# Nanobody design against UPF0102 protein UT82_C0016G0015

The target is UPF0102 protein UT82_C0016G0015 from the Parcubacteria group.

Target sequence: MNKYVGRRGEEIAADFLREKGYKIIEMNWKPASIPGAGELDIVAKRGEDFVFVEVKAMSVNDLSRAQSRDTFYPEDHFNSAKARKTLRAARLWLSENKFLDKPWQIDLITVDFDSGGSSNIKHYEQAVLG

Starting nanobody (the binder), numbered sequentially like the target: QVKLEESGGGSVQTGGSLRLTCAASGRTDSINVMGWFRQAPGKEREFVSGILWSGGGTGYADSVKGRFTISRDNAKNTVDLQMNSLKPEDTAIYYCAALALDIGGRGPGDIVYWGQGTQVTVSS

Predicted starting complex, target first:
Amino acid sequence: MNKYVGRRGEEIAADFLREKGYKIIEMNWKPASIPGAGELDIVAKRGEDFVFVEVKAMSVNDLSRAQSRDTFYPEDHFNSAKARKTLRAARLWLSENKFLDKPWQIDLITVDFDSGGSSNIKHYEQAVLG
Amino acid sequence: QVKLEESGGGSVQTGGSLRLTCAASGRTDSINVMGWFRQAPGKEREFVSGILWSGGGTGYADSVKGRFTISRDNAKNTVDLQMNSLKPEDTAIYYCAALALDIGGRGPGDIVYWGQGTQVTVSS
């Protein structure tokens, strides 16, 4: 469920961004030469700005996993450790493409679904400060 | 900075009904999922039911499916748990929980907020 939902959420997020005038450059990018360096869900461009977008497909299961008192953060969802990996992956992408001197930001899009297939999208600009 | 307050707990006989309400206040725009957990004496806290805040999709633990119904009222920032056909095994402290996105703080991440709990007692 979660892996399939997350995948569909990325497609919805990309379409949402395209409708808002973003250009989608990459999806599901990983640095080939540095295992474990993180990954980027969507690399987009708005004018001269690069926008790295993390996509979070929300599910009731995300809450159900929180019943462990040892963690309040589901492992498959956006958290501080994932934020640091996303920052690192963004800098690697910019470096490999020679865009380190260009403006960039990291955004978050959350997608949730009802049982009828309707989706709701929230777009949080500059969700990672760094 | 989400605050959760439960109400509606109490005592009923087997087969009875209760309706729990959880009111959210504070940064409610950051909430993505709300729901209910319960903890019986000597047991671990267990998931009961949840609802997606925006889309309204629901989920239930197998032990309560068909008997409990979760719903939300976005205008009042409340989530209700209608509990029907109650059994002695449903006796527990029921906790409201909210999964929220922490943006603008120390960085993005999911946080779970908990209410103080409300006692539900189902007698034979």

Every structure and change in binding here is predicted, not measured.

## Round 1: G35S, G55L

Binder Gly35 (CDR1) grazes target Leu63, and Gly55 (CDR2) hydrogen-bonds through its backbone to target Asp112. Do G35S and G55L raise, lower or preserve predicted binding?

Result: They lower it sharply, leaving no reliable pose. Either new side chain may crowd the interface. The starting design remains the incumbent.

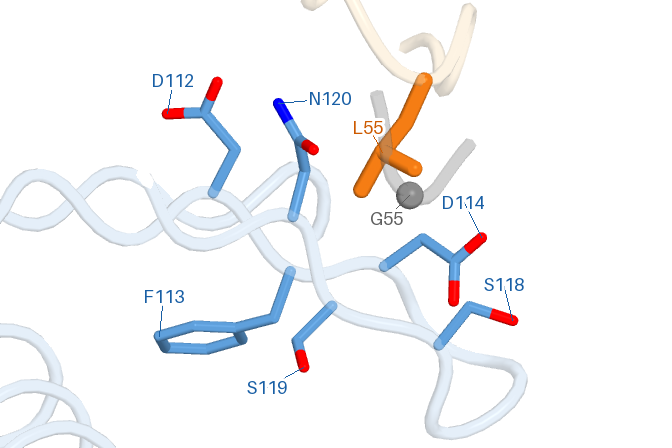
G55L near target Asp112 and Phe113, with the old side chain gray, the new orange and target residues blue. Only one of the repeated predictions is pictured each time, with dashes for its possible hydrogen bonds; only those that persist from model to model count as bonds in the text.

## Round 2: V33I, P108S

Binder Val33 (CDR1) meets target Val60 and Leu63; Pro108 (CDR3) rests against target Phe78, Ala83, Ala127 and Val128. Do V33I and P108S leave predicted affinity intact?

Result: Yes, it is about the same, and the incumbent stays. Ile33 contacts target Met58 and Leu63, while Ser108 only brushes target Asn79 and Ser80. A gain may offset a loss, or both changes may be neutral.

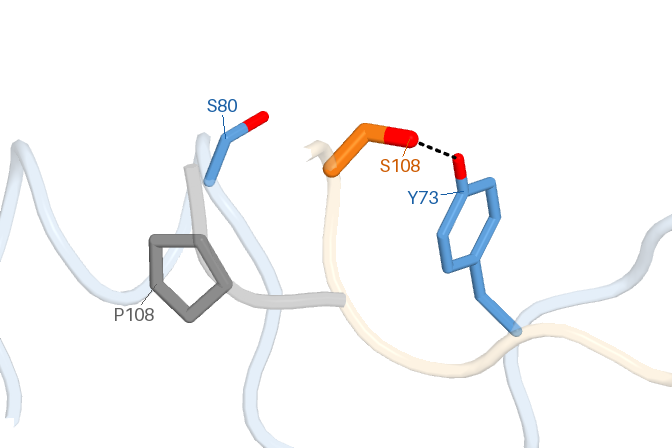
P108S near target Tyr73 and Ser80, with the old binder overlaid on the new pose.

## Round 3: A98R, P108E

In CDR3, Ala98 skims target Leu63, and Pro108 occupies the nonpolar patch around target Phe78. Might the A98R, P108E variant be expected to bind more poorly?

Result: Yes, far more poorly, with no trustworthy pose. Both changes bring charge to greasy surroundings, where shedding water is probably costly.

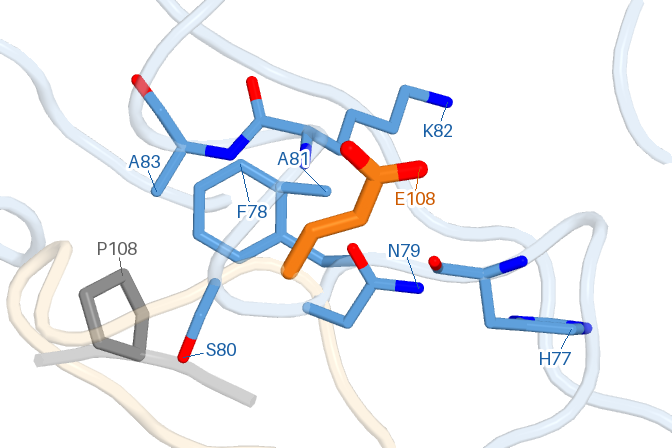
P108E, overlaid on the earlier pose, near target Phe78 and Ala83.

## Round 4: S54V, G59Y, V112Q

In CDR2, Ser54 contacts target Asn120 and makes a backbone hydrogen bond to target Asp112, while Gly59 grazes target Val60. Binder Val112 (CDR3) brushes target Leu63, Ala66 and Phe72. Which way do S54V, G59Y and V112Q move predicted binding?

Result: Steeply down, and no dependable pose emerges. Tyrosine's bulk or glutamine's polarity could be responsible, but no change is isolated.

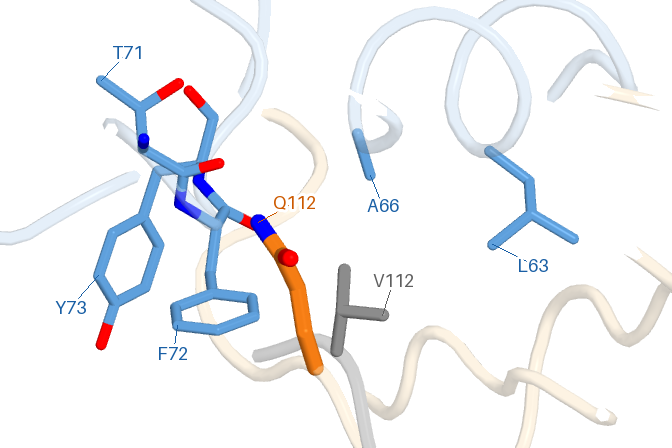
V112Q, overlaid on the earlier pose, near target Leu63, Ala66 and Phe72.

## Round 5: G50K, G57L

Binder Gly50 and Gly57 (CDR2) both skim target Val60, and Gly57 also skims target Phe113. Does predicted affinity survive G50K and G57L?

Result: No, it drops heavily, and the pose is uncertain. These glycines may let CDR2 approach the target more closely than long side chains allow.

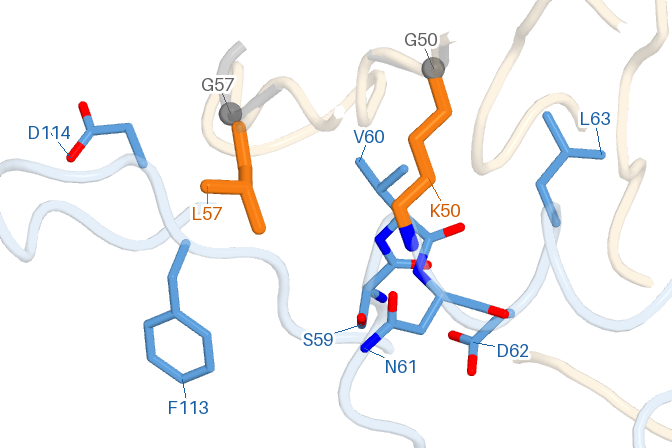
G50K and G57L, overlaid on the earlier pose, near target Val60 and Phe113.

## Round 6: V33I, D110W

Binder Val33 contacts target Val60 and Leu63, and Asp110 (CDR3) forms a salt bridge with target Lys56. Should we expect poorer binding from V33I with D110W?

Result: No; it should bind better, and this becomes the incumbent. Ile33 meets target Met58 and Leu63, and Trp110 lies against target Met58 and His77. Binder Asn32 and Ser54 gain hydrogen bonds to target Thr110 and Asp112, respectively, though contacts with target Asn120 and Val128 lapse. Burying a broad ring plausibly outweighs the salt bridge, but Ile33 may contribute too.

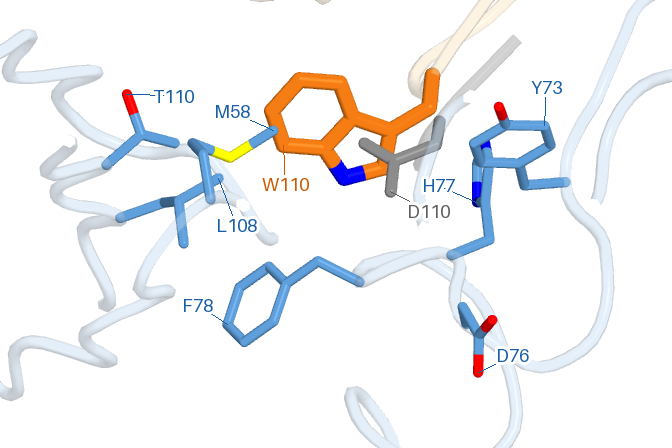
D110W near target Met58, His77 and Thr110.

## Round 7: L52R, G109Y

Binder Leu52 (CDR2) nestles against target Met58, Ser59, Val60 and Asp112; Gly109 (CDR3) grazes target His77. Do L52R and G109Y raise, lower or preserve predicted binding?

Result: They lower it greatly, and no credible pose is found. Arginine may suit leucine's largely nonpolar seat poorly, even with an aspartate nearby, or the tyrosine may not fit.

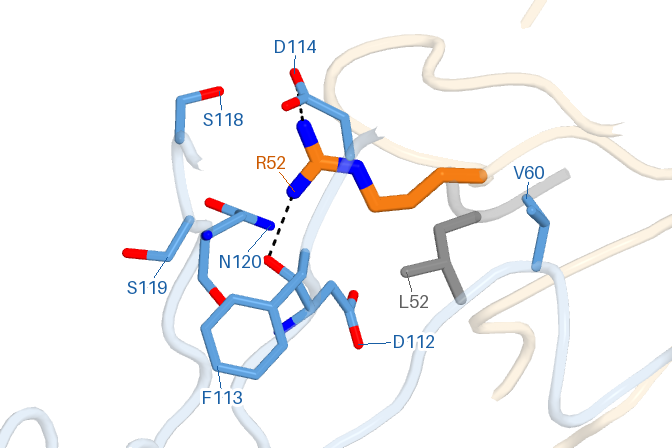
L52R near target Val60 and Asp112.

## Round 8: N32F, S54F

Binder Asn32 (CDR1) touches target Met58 and Lys122 and hydrogen-bonds to target Thr110. Ser54 hydrogen-bonds to target Asp112 and the backbone of target Phe113. Do N32F and S54F leave predicted affinity intact?

Result: It actually increases, and both join the incumbent. Phe32 covers target Met58, Thr110, Lys122 and Tyr124. Phe54 meets target Asn120 and Lys122, with a backbone hydrogen bond to target Asp112. Gly55 regains its bond to that aspartate, while binder Asp29 loses one to target Lys122. The rings probably pay off by covering the target's strands, including the lysine's hydrocarbon stem.

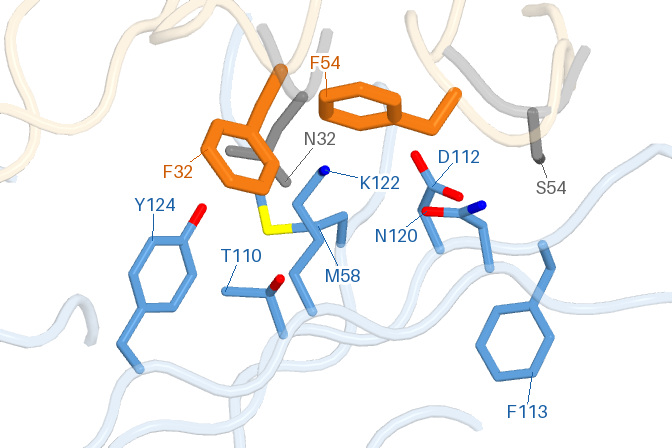
N32F and S54F near target Thr110, Asn120, Lys122 and Tyr124.

## Round 9: G50L, G55S

Binder Gly50 lightly touches target Val60, and Gly55's backbone bonds to target Asp112. Might G50L with G55S be expected to bind more poorly?

Result: Yes, much more poorly, without a reliable pose. Lysine and now leucine at position 50 accompany large losses, suggesting little room there, although neither comes alone.

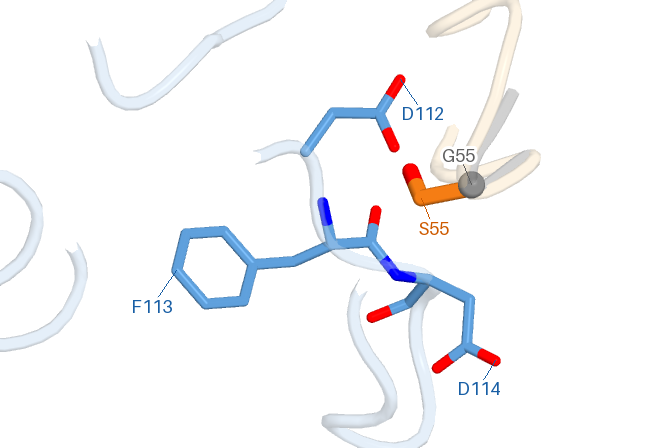
G55S, overlaid on the earlier pose, near target Asp112, Phe113 and Asp114.

## Round 10: G59A, A97F

Binder Gly59 skims target Val60, and Ala97 (CDR3) skims target Leu63. What do G59A and A97F do to predicted binding?

Result: They cut it severely, leaving the pose unresolved. Phenylalanine may overfill its site, or position 59 may need glycine; such faint contacts cannot tell us which.

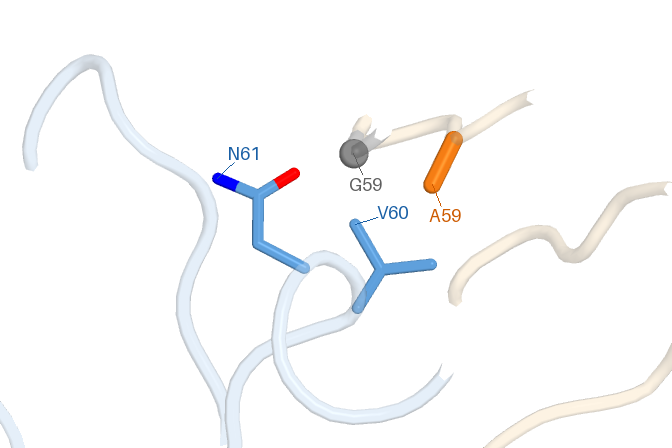
G59A near target Val60 and Asn61.

## Round 11: F54S, L99N

Binder Phe54 lies over target Asn120 and Lys122, and Leu99 (CDR3) leans on target Asp62. Does predicted affinity hold with F54S and L99N?

Result: No, it plunges, and no convincing pose remains. Earlier designs dock with Ser54, so Asn99, or the combined loss of nonpolar surface, is the likelier cause.

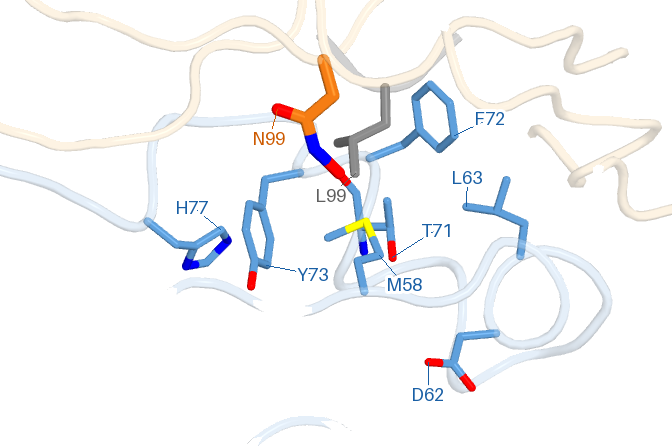
L99N near target Asp62 and Leu63.

## Round 12: F54N, P108G

Binder Phe54 contacts target Asn120 and Lys122 and bonds to target Asp112; Pro108 meets target Phe78 and Ala127. Is poorer binding expected from F54N with P108G?

Result: Yes, far poorer. Asn54 retains only target Asn120, and Gly108 merely brushes target Phe78 and Asn79. A new backbone bond between binder Gly109 and target Phe78 apparently cannot repay the lost packing.

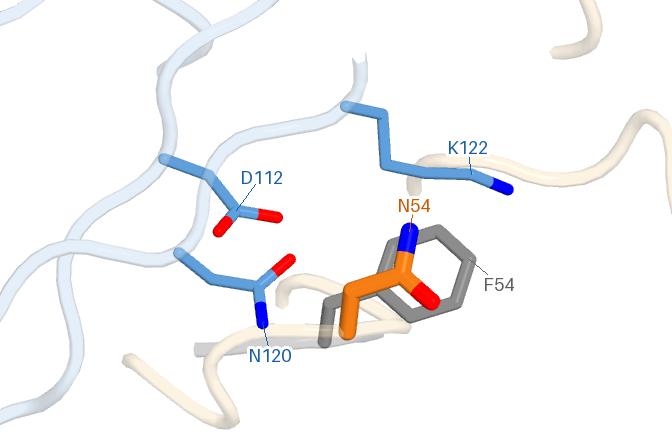
F54N near target Asp112, Asn120 and Lys122.

## Round 13: F32Y, F54Y, T58I

Binder Phe32 and Phe54 flank target Lys122, with Phe32 also against target Met58, Thr110 and Tyr124. Thr58 (CDR2) grazes target Val60. Do F32Y, F54Y and T58I raise, lower or preserve predicted binding?

Result: They lower it. Tyr32 hydrogen-bonds to target Thr110 and Tyr124 but leaves target Lys122, the only residue Tyr54 still holds. Ile58 adds no contact. Gly55 loses its bond to target Asp112, and Trp110 parts from target His77. The hydroxyls may displace the rings enough to loosen their neighbors.

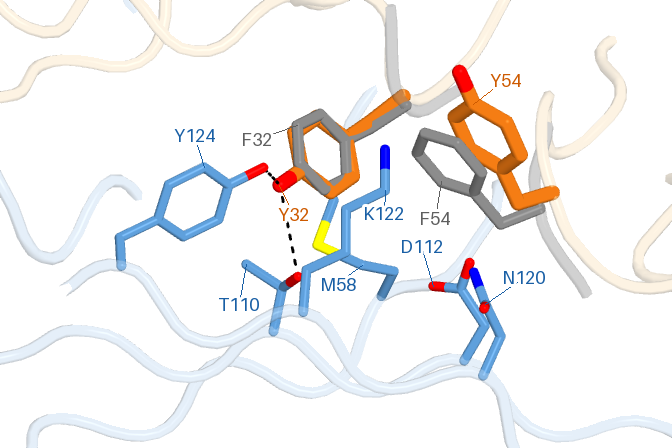
F32Y and F54Y near target Thr110, Lys122 and Tyr124.

## Round 14: F54Y, T58F

Binder Phe54 sits against target Asn120 and Lys122, while Thr58 just reaches target Val60. Do F54Y and T58F leave predicted affinity intact?

Result: No, it drops. Tyr54 keeps both packing partners, but the backbone bonds from positions 54 and 55 to target Asp112 disappear. Phe58 still only grazes target Val60. Tyr54 recurs in these setbacks, but so does a change at 58, so either could be the cause.

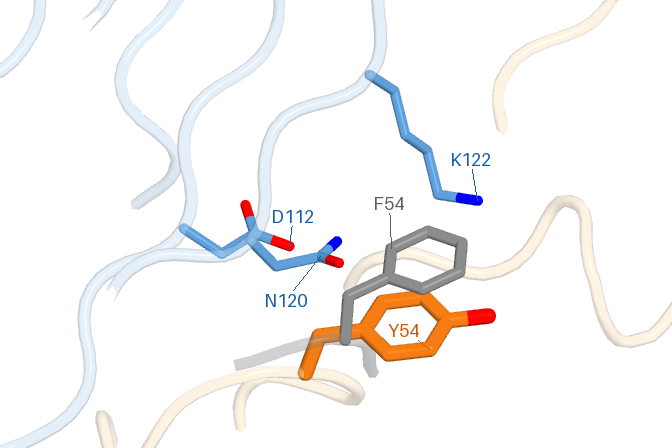
F54Y near target Asp112, Asn120 and Lys122.

## Round 15: L52N, G57V

Binder Leu52 contacts target Met58, Ser59, Val60 and Asp112; Gly57 brushes target Val60, Phe113 and Asp114. Might L52N with G57V be expected to bind more poorly?

Result: Yes, by a wide margin. Asn52 trades leucine's packing for a hydrogen bond to target Met58's backbone. Val57 meets target Asp114, and Ile33 reaches target Ser59 and Val60. Those gains seemingly cannot replace the leucine, though Val57 may also strain the loop.

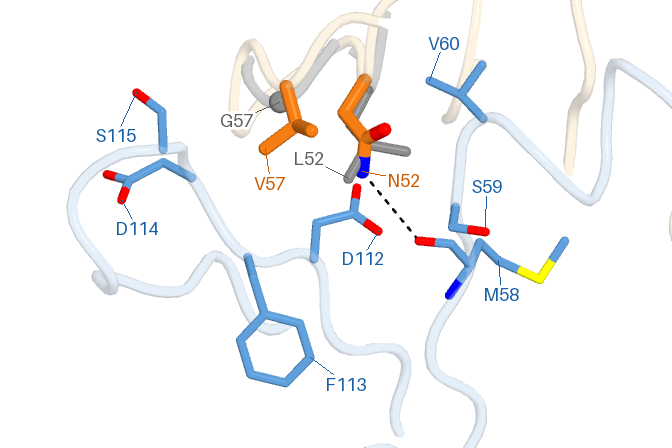
L52N and G57V near target Met58, Val60 and Asp114.

## Round 16: G55T, G107A, G109Q

Binder Gly55's backbone bonds to target Asp112. In CDR3, Gly107 skims target Ala127, and Gly109 skims target Tyr73 and Phe78. Do G55T, G107A and G109Q raise, lower or preserve predicted binding?

Result: They raise it, and all three enter the incumbent. Thr55 gives up the bond but fits against target Asp112, Phe113 and Ser119. Ala107 and Gln109 make only light contacts around target Phe78, while binder Arg106 gains a backbone bond to target Leu129. Added packing and stiffer loops may both help. The earlier losses with Leu55, Ser55 and Tyr109 could reflect either their shapes or their partner changes.

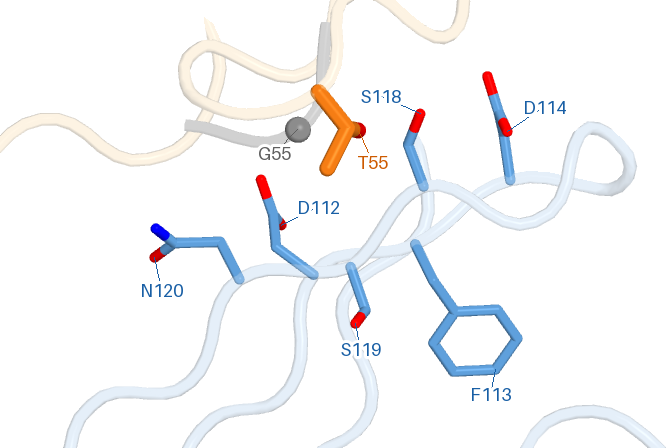
G55T near target Asp112, Phe113 and Ser119.

## The final design

The best design carries N32F, V33I, S54F, G55T, G107A, G109Q and D110W. It is predicted to bind far better than the start, with a confidently modelled interface.

Final sequence: QVKLEESGGGSVQTGGSLRLTCAASGRTDSIFIMGWFRQAPGKEREFVSGILWFTGGTGYADSVKGRFTISRDNAKNTVDLQMNSLKPEDTAIYYCAALALDIGGRAPQWIVYWGQGTQVTVSS

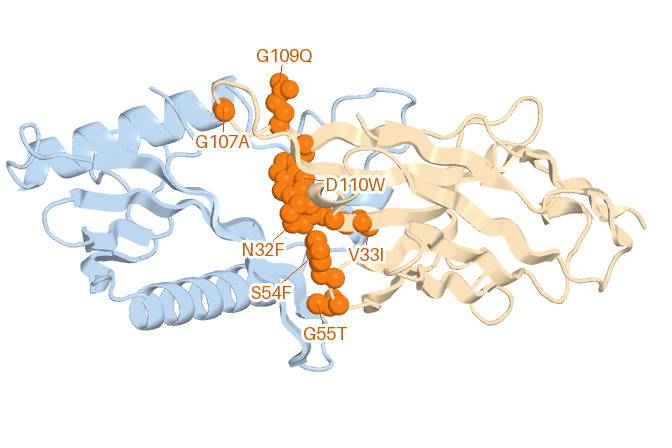
The final complex, with the target pale blue, the binder pale orange and side chains differing from the start as orange spheres.

## What this target wants

The predictions favor nonpolar coverage of target Met58, Val60 and Leu63, shared among binder Ile33, Leu52 and the framework's Phe37 and Phe47. Across the target's strands they favor aromatic rings: Phe32 and Trp110 against target Met58 and Thr110, and Phe54 against target Asp112, Asn120 and Lys122. Compact Thr55 extends that coverage to target Phe113 and Ser119.

In CDR3, the favored design keeps Leu99 against target Asp62, Leu101 and Ile103 against target Tyr124, and Pro108 against target Leu108 and Ala127. Arg106 hydrogen-bonds to the backbone of target Leu129 and Gly130.

The predictions lean against enlarging binder positions 35, 50, 57, 59, 97 and 98, placing polar residues at 52 or 99, putting glutamate or glycine at 108, and swapping Phe32 or Phe54 for tyrosine. Because changes always come in groups, these cautions are inferences. Overall, the predictions favor well-fitted nonpolar surface, even at the cost of a salt bridge or hydrogen bond.